Fitting a minibinder to an SCP-2 sterol transfer family protein

The surface this binder covered was a largely helical, greasy patch, rich in methionine and edged by a few polar side chains. It belonged to the target, an SCP-2 sterol transfer family protein from Cytophagales, whose sequence here may be just one domain. All the structures and outcomes below came from computation, and none was measured in an experiment.

Target sequence: MTFAEVDAKIKQLAAAKGGTGDIIKFKTDEGNIVIGRDGVVTNDDAESDVTIGISAKDLGKLMTGDLNPMTALMFGKIKIEGDMAVAMKLQTLF

Starting design: SIGLLLLFLYLFLQKAIKKGQSLRDVVEYLSSQSEEFAEERDIFISFVDKLEKKIAAAKKKKGKKSLSSEEKIEVLGKAMLELQEEEEANN

The predicted pose of the binder on its target:
Amino acid sequence: MTFAEVDAKIKQLAAAKGGTGDIIKFKTDEGNIVIGRDGVVTNDDAESDVTIGISAKDLGKLMTGDLNPMTALMFGKIKIEGDMAVAMKLQTLF
Amino acid sequence: SIGLLLLFLYLFLQKAIKKGQSLRDVVEYLSSQSEEFAEERDIFISFVDKLEKKIAAAKKKKGKKSLSSEEKIEVLGKAMLELQEEEEANN
């Protein structure tokens, strides 16, 4: 999936499920995807409760199932900064 | 998804190792926070018990009284890859 396709899909998921009450940011080499407290998704470099660093290519692979999340974390493709318990709320979206 | 479960299991176990906290308590905490984790609790408890045995074996093999956090995290990483492979083979 391209960055634009990933962004559109995350906007769709967040709209369907609503916000988590916390701010979750994906920071990529092709842009940011910020899921606001209420589920409104933006692309500016906003402050967040947790930031997930990942290349746009690898994020696309996660969304298609071509990259395993655990091994991506173990091999340094995913970098999680901030509140890890907030990151767990991603389970409700995906 | 099992991929996200294993990501968070690894992340929280790694944190517990660095802080010297109970690994079984990690599984109980995660099970209390997520129905998906709770459904797999017995598998994850069994995994943590096996991990503790692997850490003890690595300690004995190296002739040490204790392993560093880094050494324990290396054992954790290898064990997590085995768990992932086992779960993929069962599905």
């Amino acid at each position: 999936m391209t960055f634009a396709e990933v962004d559109a899909k995350i906007k769709q998921l967040a709209a369907a499920k609503g916000g988590t009450g916390d701010i979750i940011k994906f920071k990529t080499d092709e842009g940011n995807i910020v899921i606001g407290r209420d589920g409104v998704v933006t692309n500016d470099d906003a402050e967040s409760d947790v930031t997930i660093g990942i290349s746009a290519k690898d994020l696309g692979k996660l969304m298609t199932g071509d990259l395993n999340p655990m091994t991506a974390l173990m091999f340094g493709k995913i970098k999680i900064e901030g509140d890890m318990a907030v990151a767990m709320k991603l389970q409700t979206l995906f | 998804s099992i991929g996200l479960l294993l990501l968070f299991l690894y992340l929280f176990l790694q944190k517990a190792i660095k802080k010297g906290q109970s690994l079984r308590d990690v599984v109980e905490y995660l099970s209390s926070q997520s129905e998906e984790f709770a459904e797999e609790r017995d598998i994850f408890i069994s995994f943590v018990d096996k991990l503790e045995k692997k850490i003890a074996a690595a300690k004995k093999k190296k002739g040490k009284k204790s392993l560093s956090s880094e050494e324990k995290i290396e054992v954790l990483g290898k064990a997590m890859l085995e768990l992932q492979e086992e779960e993929e083979a069962n599905n």

The 91-residue binder laid its first helix across the patch, with support from its second, third and fourth. A script chose the mutations, and each mutant was built on and compared with the incumbent, the best design up to that point. Mutated positions always refer to the binder.

The first mutant had aspartate in place of Glu36, a third-helix residue that only grazed the target's Gln91. Predicted affinity held steady. Aspartate grazed the same residue, so shortening an acidic side chain at the rim seemed to matter little.

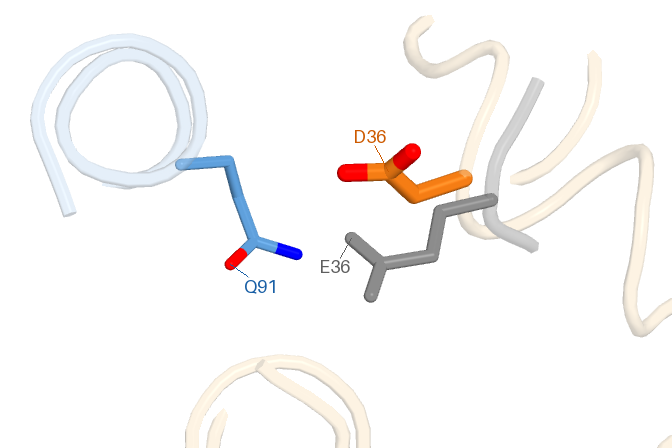
Aspartate in place of Glu36 near the target's Gln91, with the old side chain gray, the new one orange and target residues blue. These views use one predicted model apiece and draw its polar contacts as dashes; the text goes by what most predictions agree on, which may be fewer bonds.

Next came isoleucine in place of Phe8, whose ring extended from the first helix onto the target's Ala87, Met88 and Gln91. This was predicted to weaken binding greatly, and no reliable bound arrangement emerged. Isoleucine is hydrophobic too, but being shorter and branched near the backbone, it probably could not cover the same ground as a flat ring.

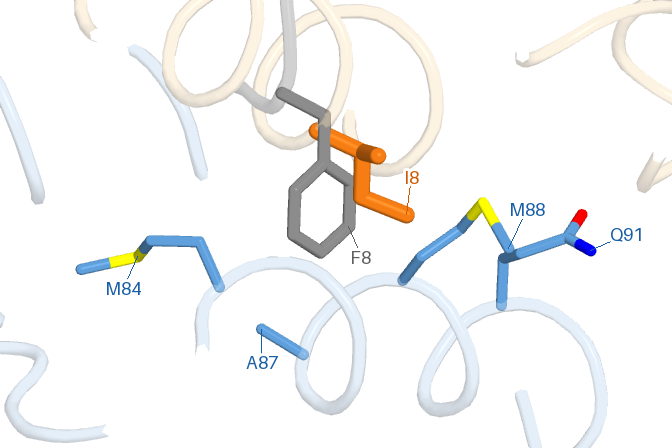
Isoleucine in place of Phe8, with the target's Met84, Ala87, Met88 and Gln91.

In the fourth helix, Leu81 rested against the target's Met74, and methionine was tried in its place. The mutant came out behind in the prediction. Methionine still met Met74, and the binder's Leu4 even gained the target's Pro69, so the contacts did not explain the loss. A more flexible chain may have cost more to hold still.

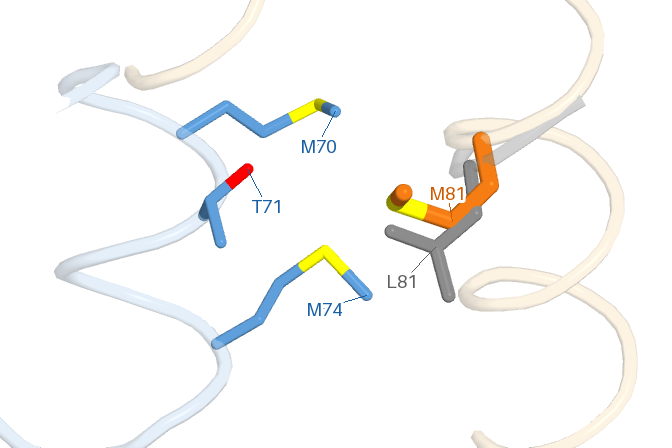
Methionine in place of Leu81, with the target's Met70, Thr71 and Met74.

Leucine in place of Tyr10 removed a first-helix ring that lay on the target's Leu73 and Met74. Predicted affinity fell sharply, and the binder could not be placed with confidence. Aromatic faces pack well against methionine, and leucine likely lacked the breadth to bridge these side chains.

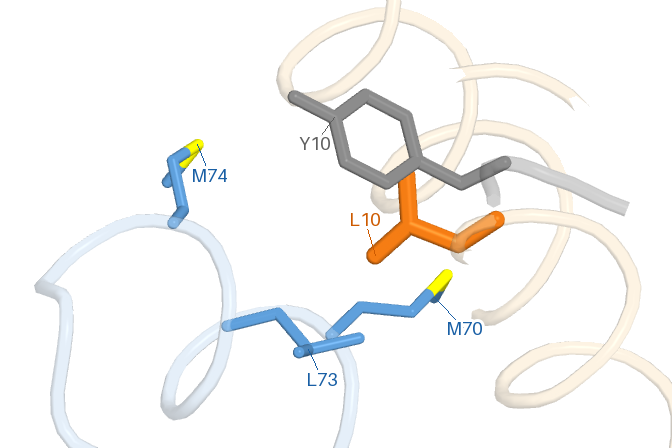
Leucine in place of Tyr10, with the target's Met70, Leu73 and Met74.

One mutant combined phenylalanine in place of Lys15, which had no lasting contact with the target, and tryptophan in place of Gly77, which brushed the target's Met74 from the fourth helix. The pair was computed to be highly unfavorable and gave no dependable complex. Tryptophan could have crowded the space that glycine left open, but its effect could not be separated from the phenylalanine's.

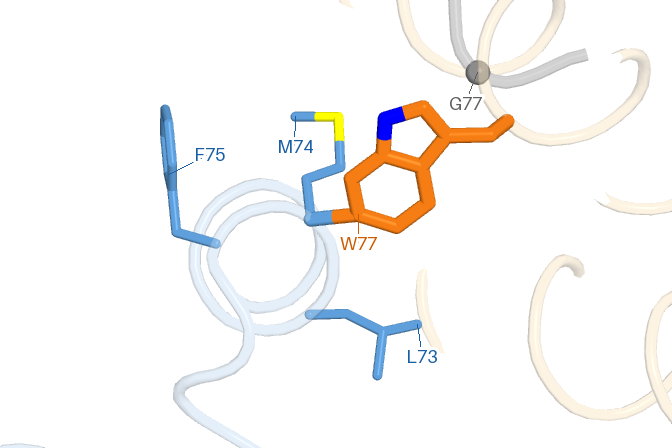
Tryptophan in place of Gly77, with the target's Leu73, Met74 and Phe75.

Back on the first helix, phenylalanine went in place of Leu7, which sat against the target's Pro69 and Leu73. The mutation was predicted to strengthen binding, and this mutant became the incumbent. The ring kept those partners and added Met70 and Ile78. Nearby, the binder's Tyr10, Leu11 and Lys15 picked up the target's Met70, Ile80 and Met84, respectively. The larger side chain apparently filled a hydrophobic hollow and helped seat the whole helix.

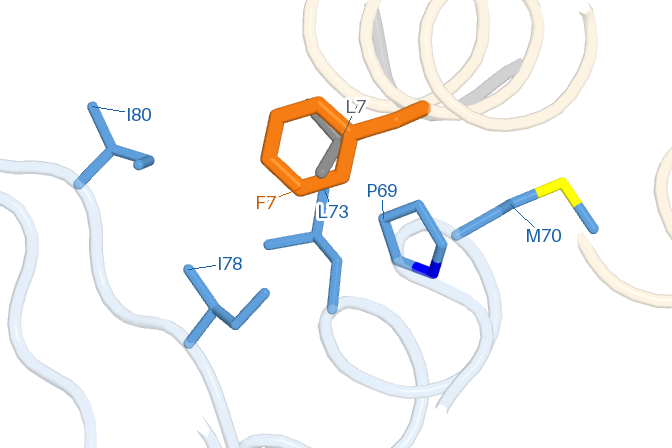
Phenylalanine in place of Leu7, with the target's Pro69, Met70, Leu73, Ile78 and Ile80.

With Phe7 carried forward, glutamate was tried in place of Gln84, a fourth-helix residue that hydrogen-bonded to the target's Asn68 and leaned on Met70. The prediction came out about level. Glutamate kept both interactions, though the binder's Tyr10 lost the target's Met70. Both side chains have the same reach and can accept a hydrogen bond, which may have been all this spot required.

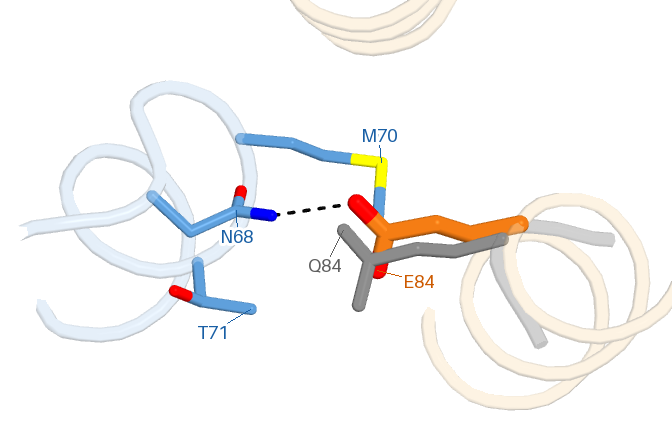
Glutamate in place of Gln84, with the target's Asn68, Met70 and Thr71.

Glycine in place of Leu5 was paired with lysine in place of Leu30. Leu5 had skimmed the target's Gln91, while Leu30, on the second helix, pressed against its Met88. Together they were predicted to diminish binding severely, leaving the binder's position uncertain. Glycine can loosen a helix and a charge sits poorly in hydrophobic packing, so either could have been responsible.

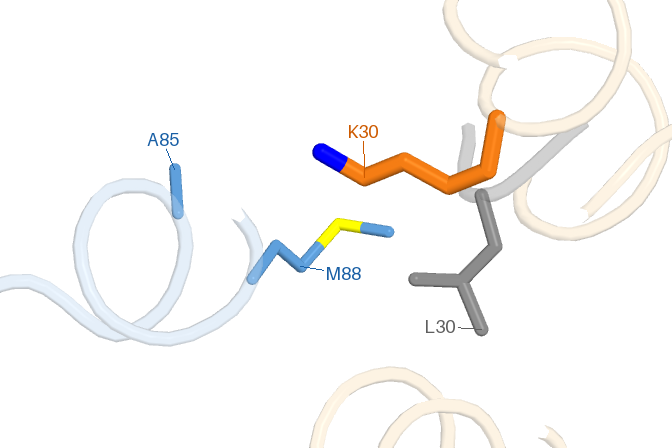
Lysine in place of Leu30, with the target's Ala85 and Met88.

Another pairing put tyrosine in place of Leu5, at the fringe by the target's Gln91, and leucine in place of Phe7, which covered its Pro69, Met70, Leu73 and Ile78. This mutant came out far behind in the prediction, with no convincing complex. Giving up the ring presumably hurt, but the starting design had docked with Leu7, so the tyrosine may have added trouble of its own.

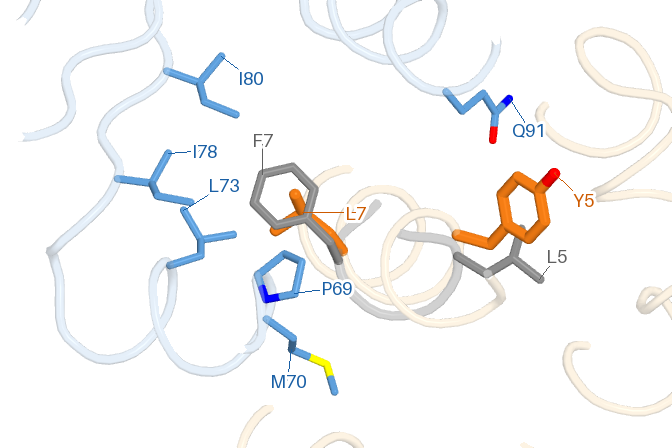
Leucine in place of Phe7 and tyrosine in place of Leu5, with the target's Pro69, Met70, Leu73, Ile78, Ile80 and Gln91.

Methionine in place of Leu5 then changed that lightly touching neighbor of the target's Gln91 on its own. It was computed to be roughly neutral. The contact stayed faint, suggesting that a similar-sized, helix-friendly side chain served equally well there.

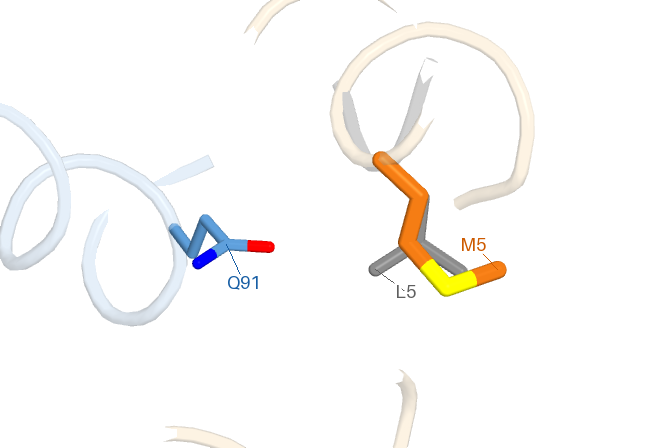
Methionine in place of Leu5, with the target's Gln91.

Methionine was also tried in place of Gly77, which just reached the target's Met74. Predicted affinity hardly moved, and the incumbent stayed. The new side chain did settle against Met74, so there was room for a flexible residue, but the added contact brought no evident benefit.

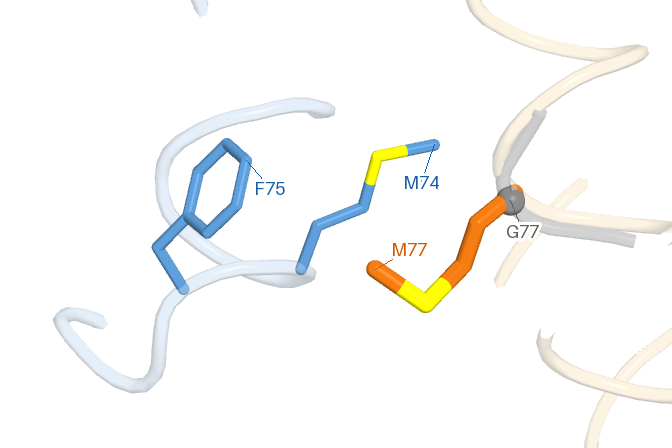
Methionine in place of Gly77, with the target's Met74 and Phe75.

Isoleucine went in place of both Leu4 and Leu30. In the incumbent, Leu4 lightly touched the target's Pro69, Gln91 and Phe94, and Leu30 lay against its Met88. The combination was predicted to weaken binding substantially. Ile4 sat more firmly on Gln91 and Phe94, and Ile30 kept Met88, but the binder's Phe7, Phe8 and Met80 lost the target's Met70, Gln91 and Met74, respectively. Branching close to the backbone, at either position, may have nudged the helices out of their fit.

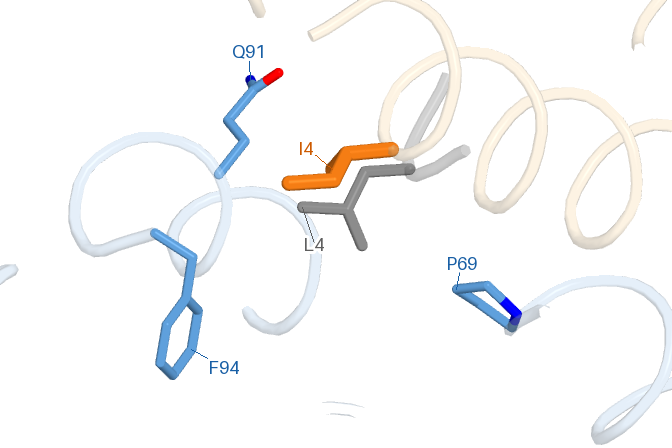
Isoleucine in place of Leu4, with the target's Pro69, Gln91 and Phe94.

Tyrosine in place of Leu11 altered a first-helix residue nestled among the target's Leu73, Ile80 and Met84. Predicted affinity fell. Tyrosine kept Leu73 and Met84 but missed Ile80, and the target's Met84 traded contact with the binder's Lys15 for contact with Phe8. This recess probably suited a compact aliphatic group better than a long ring with a polar tip.

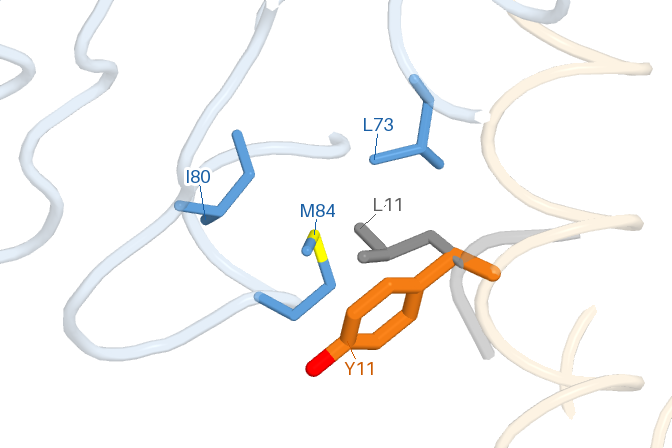
Tyrosine in place of Leu11, with the target's Leu73, Ile80 and Met84.

Leu6 lay against the target's Met70, and the following mutant had glutamate in its place. This was computed to be unfavorable. Glutamate made only glancing contact with Met70, and the binder's Met80 came away from the target's Met74. A charged group was likely a poor neighbor for this oily stretch.

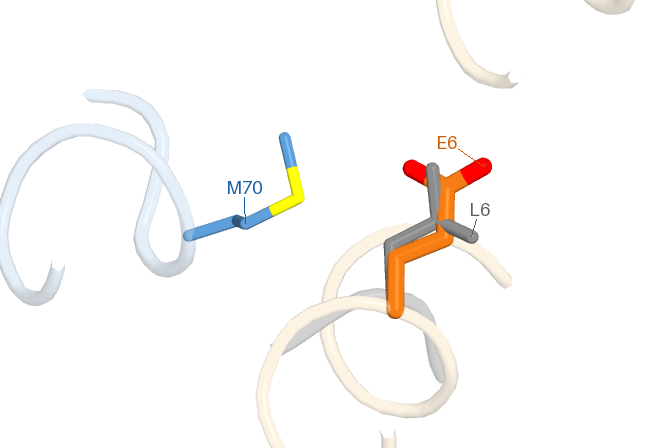
Glutamate in place of Leu6, with the target's Met70.

Leucine in place of Phe8, the ring on the target's Ala87, Met88 and Gln91, came together with isoleucine in place of Tyr29, a second-helix residue that brushed its Ala85. Predicted affinity dropped steeply. Leu8 held Met88 and Gln91 but not Ala87, Ile29 made no stable contact, and the binder's Met80 lost the target's Met74. The result fitted a need for a ring at position 8, although losing Tyr29 may also have contributed.

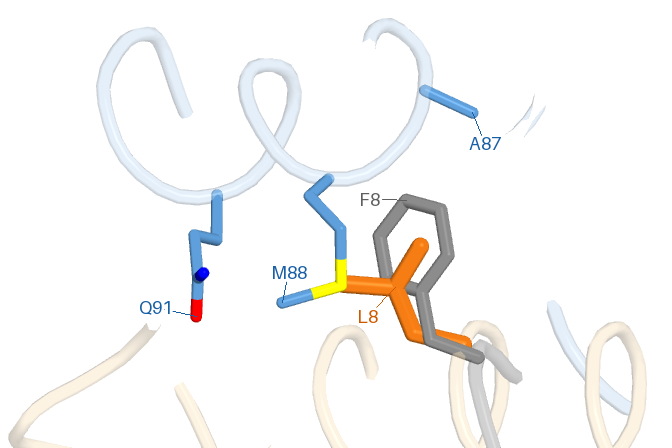
Leucine in place of Phe8, with the target's Ala87, Met88 and Gln91.

Toward opposite ends of the first helix, lysine went in place of Gly3 and arginine in place of Gln14. Gly3 had only skirted the target's Pro69 and Met70, and Gln14 had no consistent partner. The pair was predicted to boost binding, and the mutant took over as incumbent. Lys3 lay against the target's Pro69 and Arg14 against its Leu73. Their long carbon stems could have covered hydrophobic edges while leaving the charges in water, and replacing glycine may have steadied the helix. Neither was tested alone, so the credit belonged to the pair.

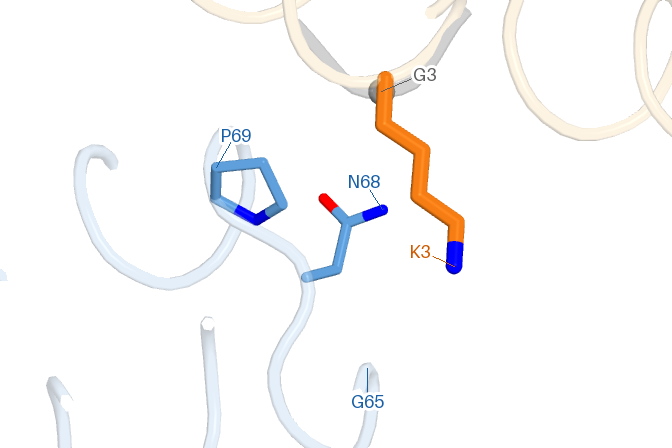
Lysine in place of Gly3, with the target's Gly65, Asn68 and Pro69.

On this background of Lys3, Phe7 and Arg14 came isoleucine in place of Phe7 and phenylalanine in place of Leu81. The old residues touched the target's Pro69, Met70, Leu73 and Ile78 in the first case and Met74 in the second. The mutant finished far behind in the prediction, without a trustworthy bound structure. Isoleucine plausibly underfilled the hollow, though a bulkier residue at position 81 could have interfered as well.

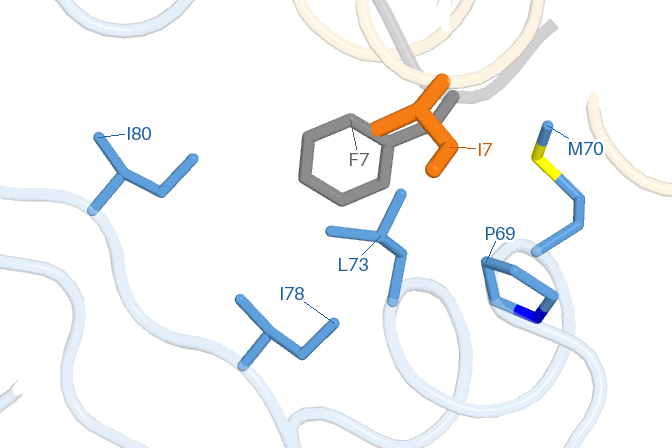
Isoleucine in place of Phe7, with the target's Pro69, Met70, Leu73, Ile78 and Ile80.

Phenylalanine in place of Leu6, which by now only grazed the target's Met70, was combined with glutamate in place of Gln84, the partner of its Asn68 and Met70. Predicted binding was essentially unchanged. Phe6 also just grazed Met70, Glu84 preserved the hydrogen bond and packing, and the binder's Met80 slipped off the target's Met74. Position 6 seemed to tolerate a larger hydrophobic group without profiting from it.

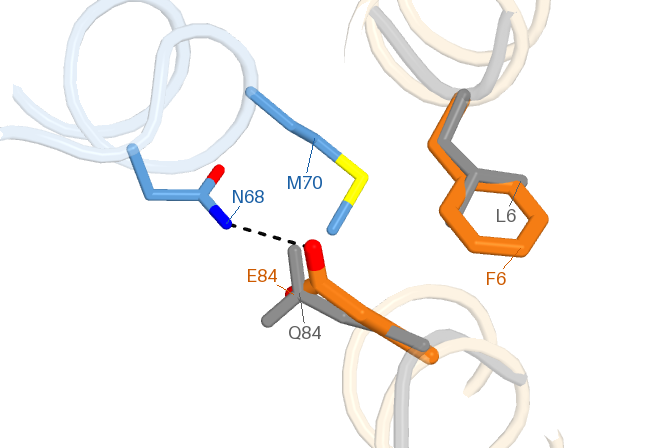
Glutamate in place of Gln84 and phenylalanine in place of Leu6, with the target's Asn68 and Met70.

Glutamate in place of Gln84 was then tested alone on this incumbent, where the glutamine still engaged the target's Asn68 and Met70. The prediction showed no real difference. Both interactions survived, again suggesting that charge mattered little here.

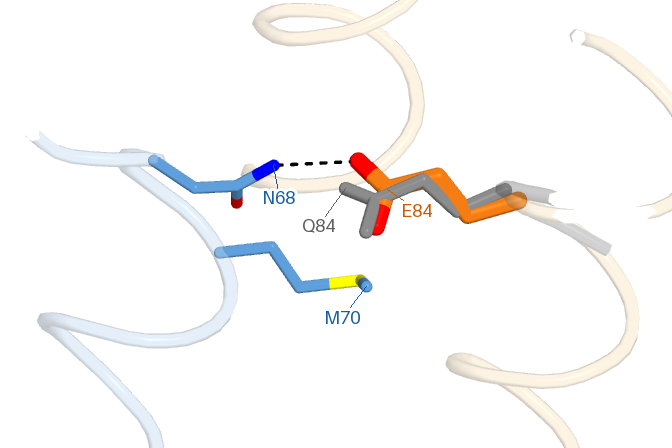
Glutamate in place of Gln84, with the target's Asn68 and Met70.

The best design overall carried phenylalanine in place of Leu7, lysine in place of Gly3 and arginine in place of Gln14. It came out far ahead of the starting design in the prediction, with a confidently modelled interface.

Final design: SIKLLLFFLYLFLRKAIKKGQSLRDVVEYLSSQSEEFAEERDIFISFVDKLEKKIAAAKKKKGKKSLSSEEKIEVLGKAMLELQEEEEANN

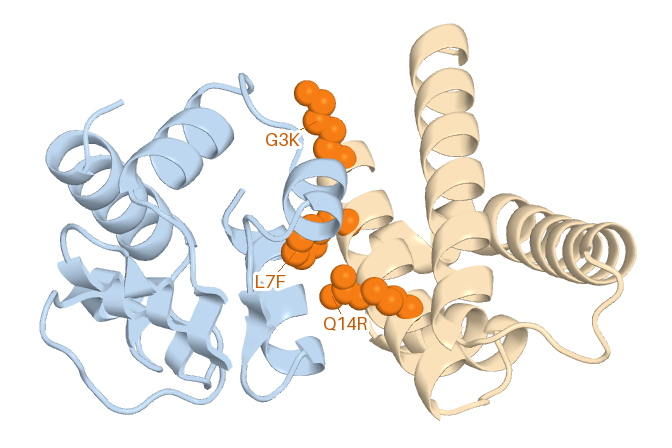
The whole final complex, with the target pale blue, the binder pale orange and the side chains that differ from the start as orange spheres.

For this target, the predictions favored a first helix with aromatic anchors: Phe7 over the target's Pro69, Met70, Leu73 and Ile78, Phe8 over Ala87, Met88 and Gln91, and Tyr10 over Met70, Leu73 and Met74. Leucine was preferred to tyrosine at binder position 11 and to methionine at 81, and position 6 did better hydrophobic than acidic. The binder's Phe12, Leu30 and Phe37 gathered around the target's Met88, and its Met80 covered Met70 and Met74, though none of these was varied alone. At the rim, the predictions favored long, basic side chains at positions 3 and 14 as a pair, and accepted either glutamine or glutamate at 84 for the hydrogen bond to the target's Asn68.

The changes to avoid, by these predictions, were aliphatic replacements for the anchor rings, a bulky polar ring at position 11 and an acid at position 6. Mutants that disturbed Leu30 also fared badly, though always with another mutation present. Extra contact alone was not enough, since the favored side chains appeared to be those that matched the shape of the patch while leaving their neighbors well seated.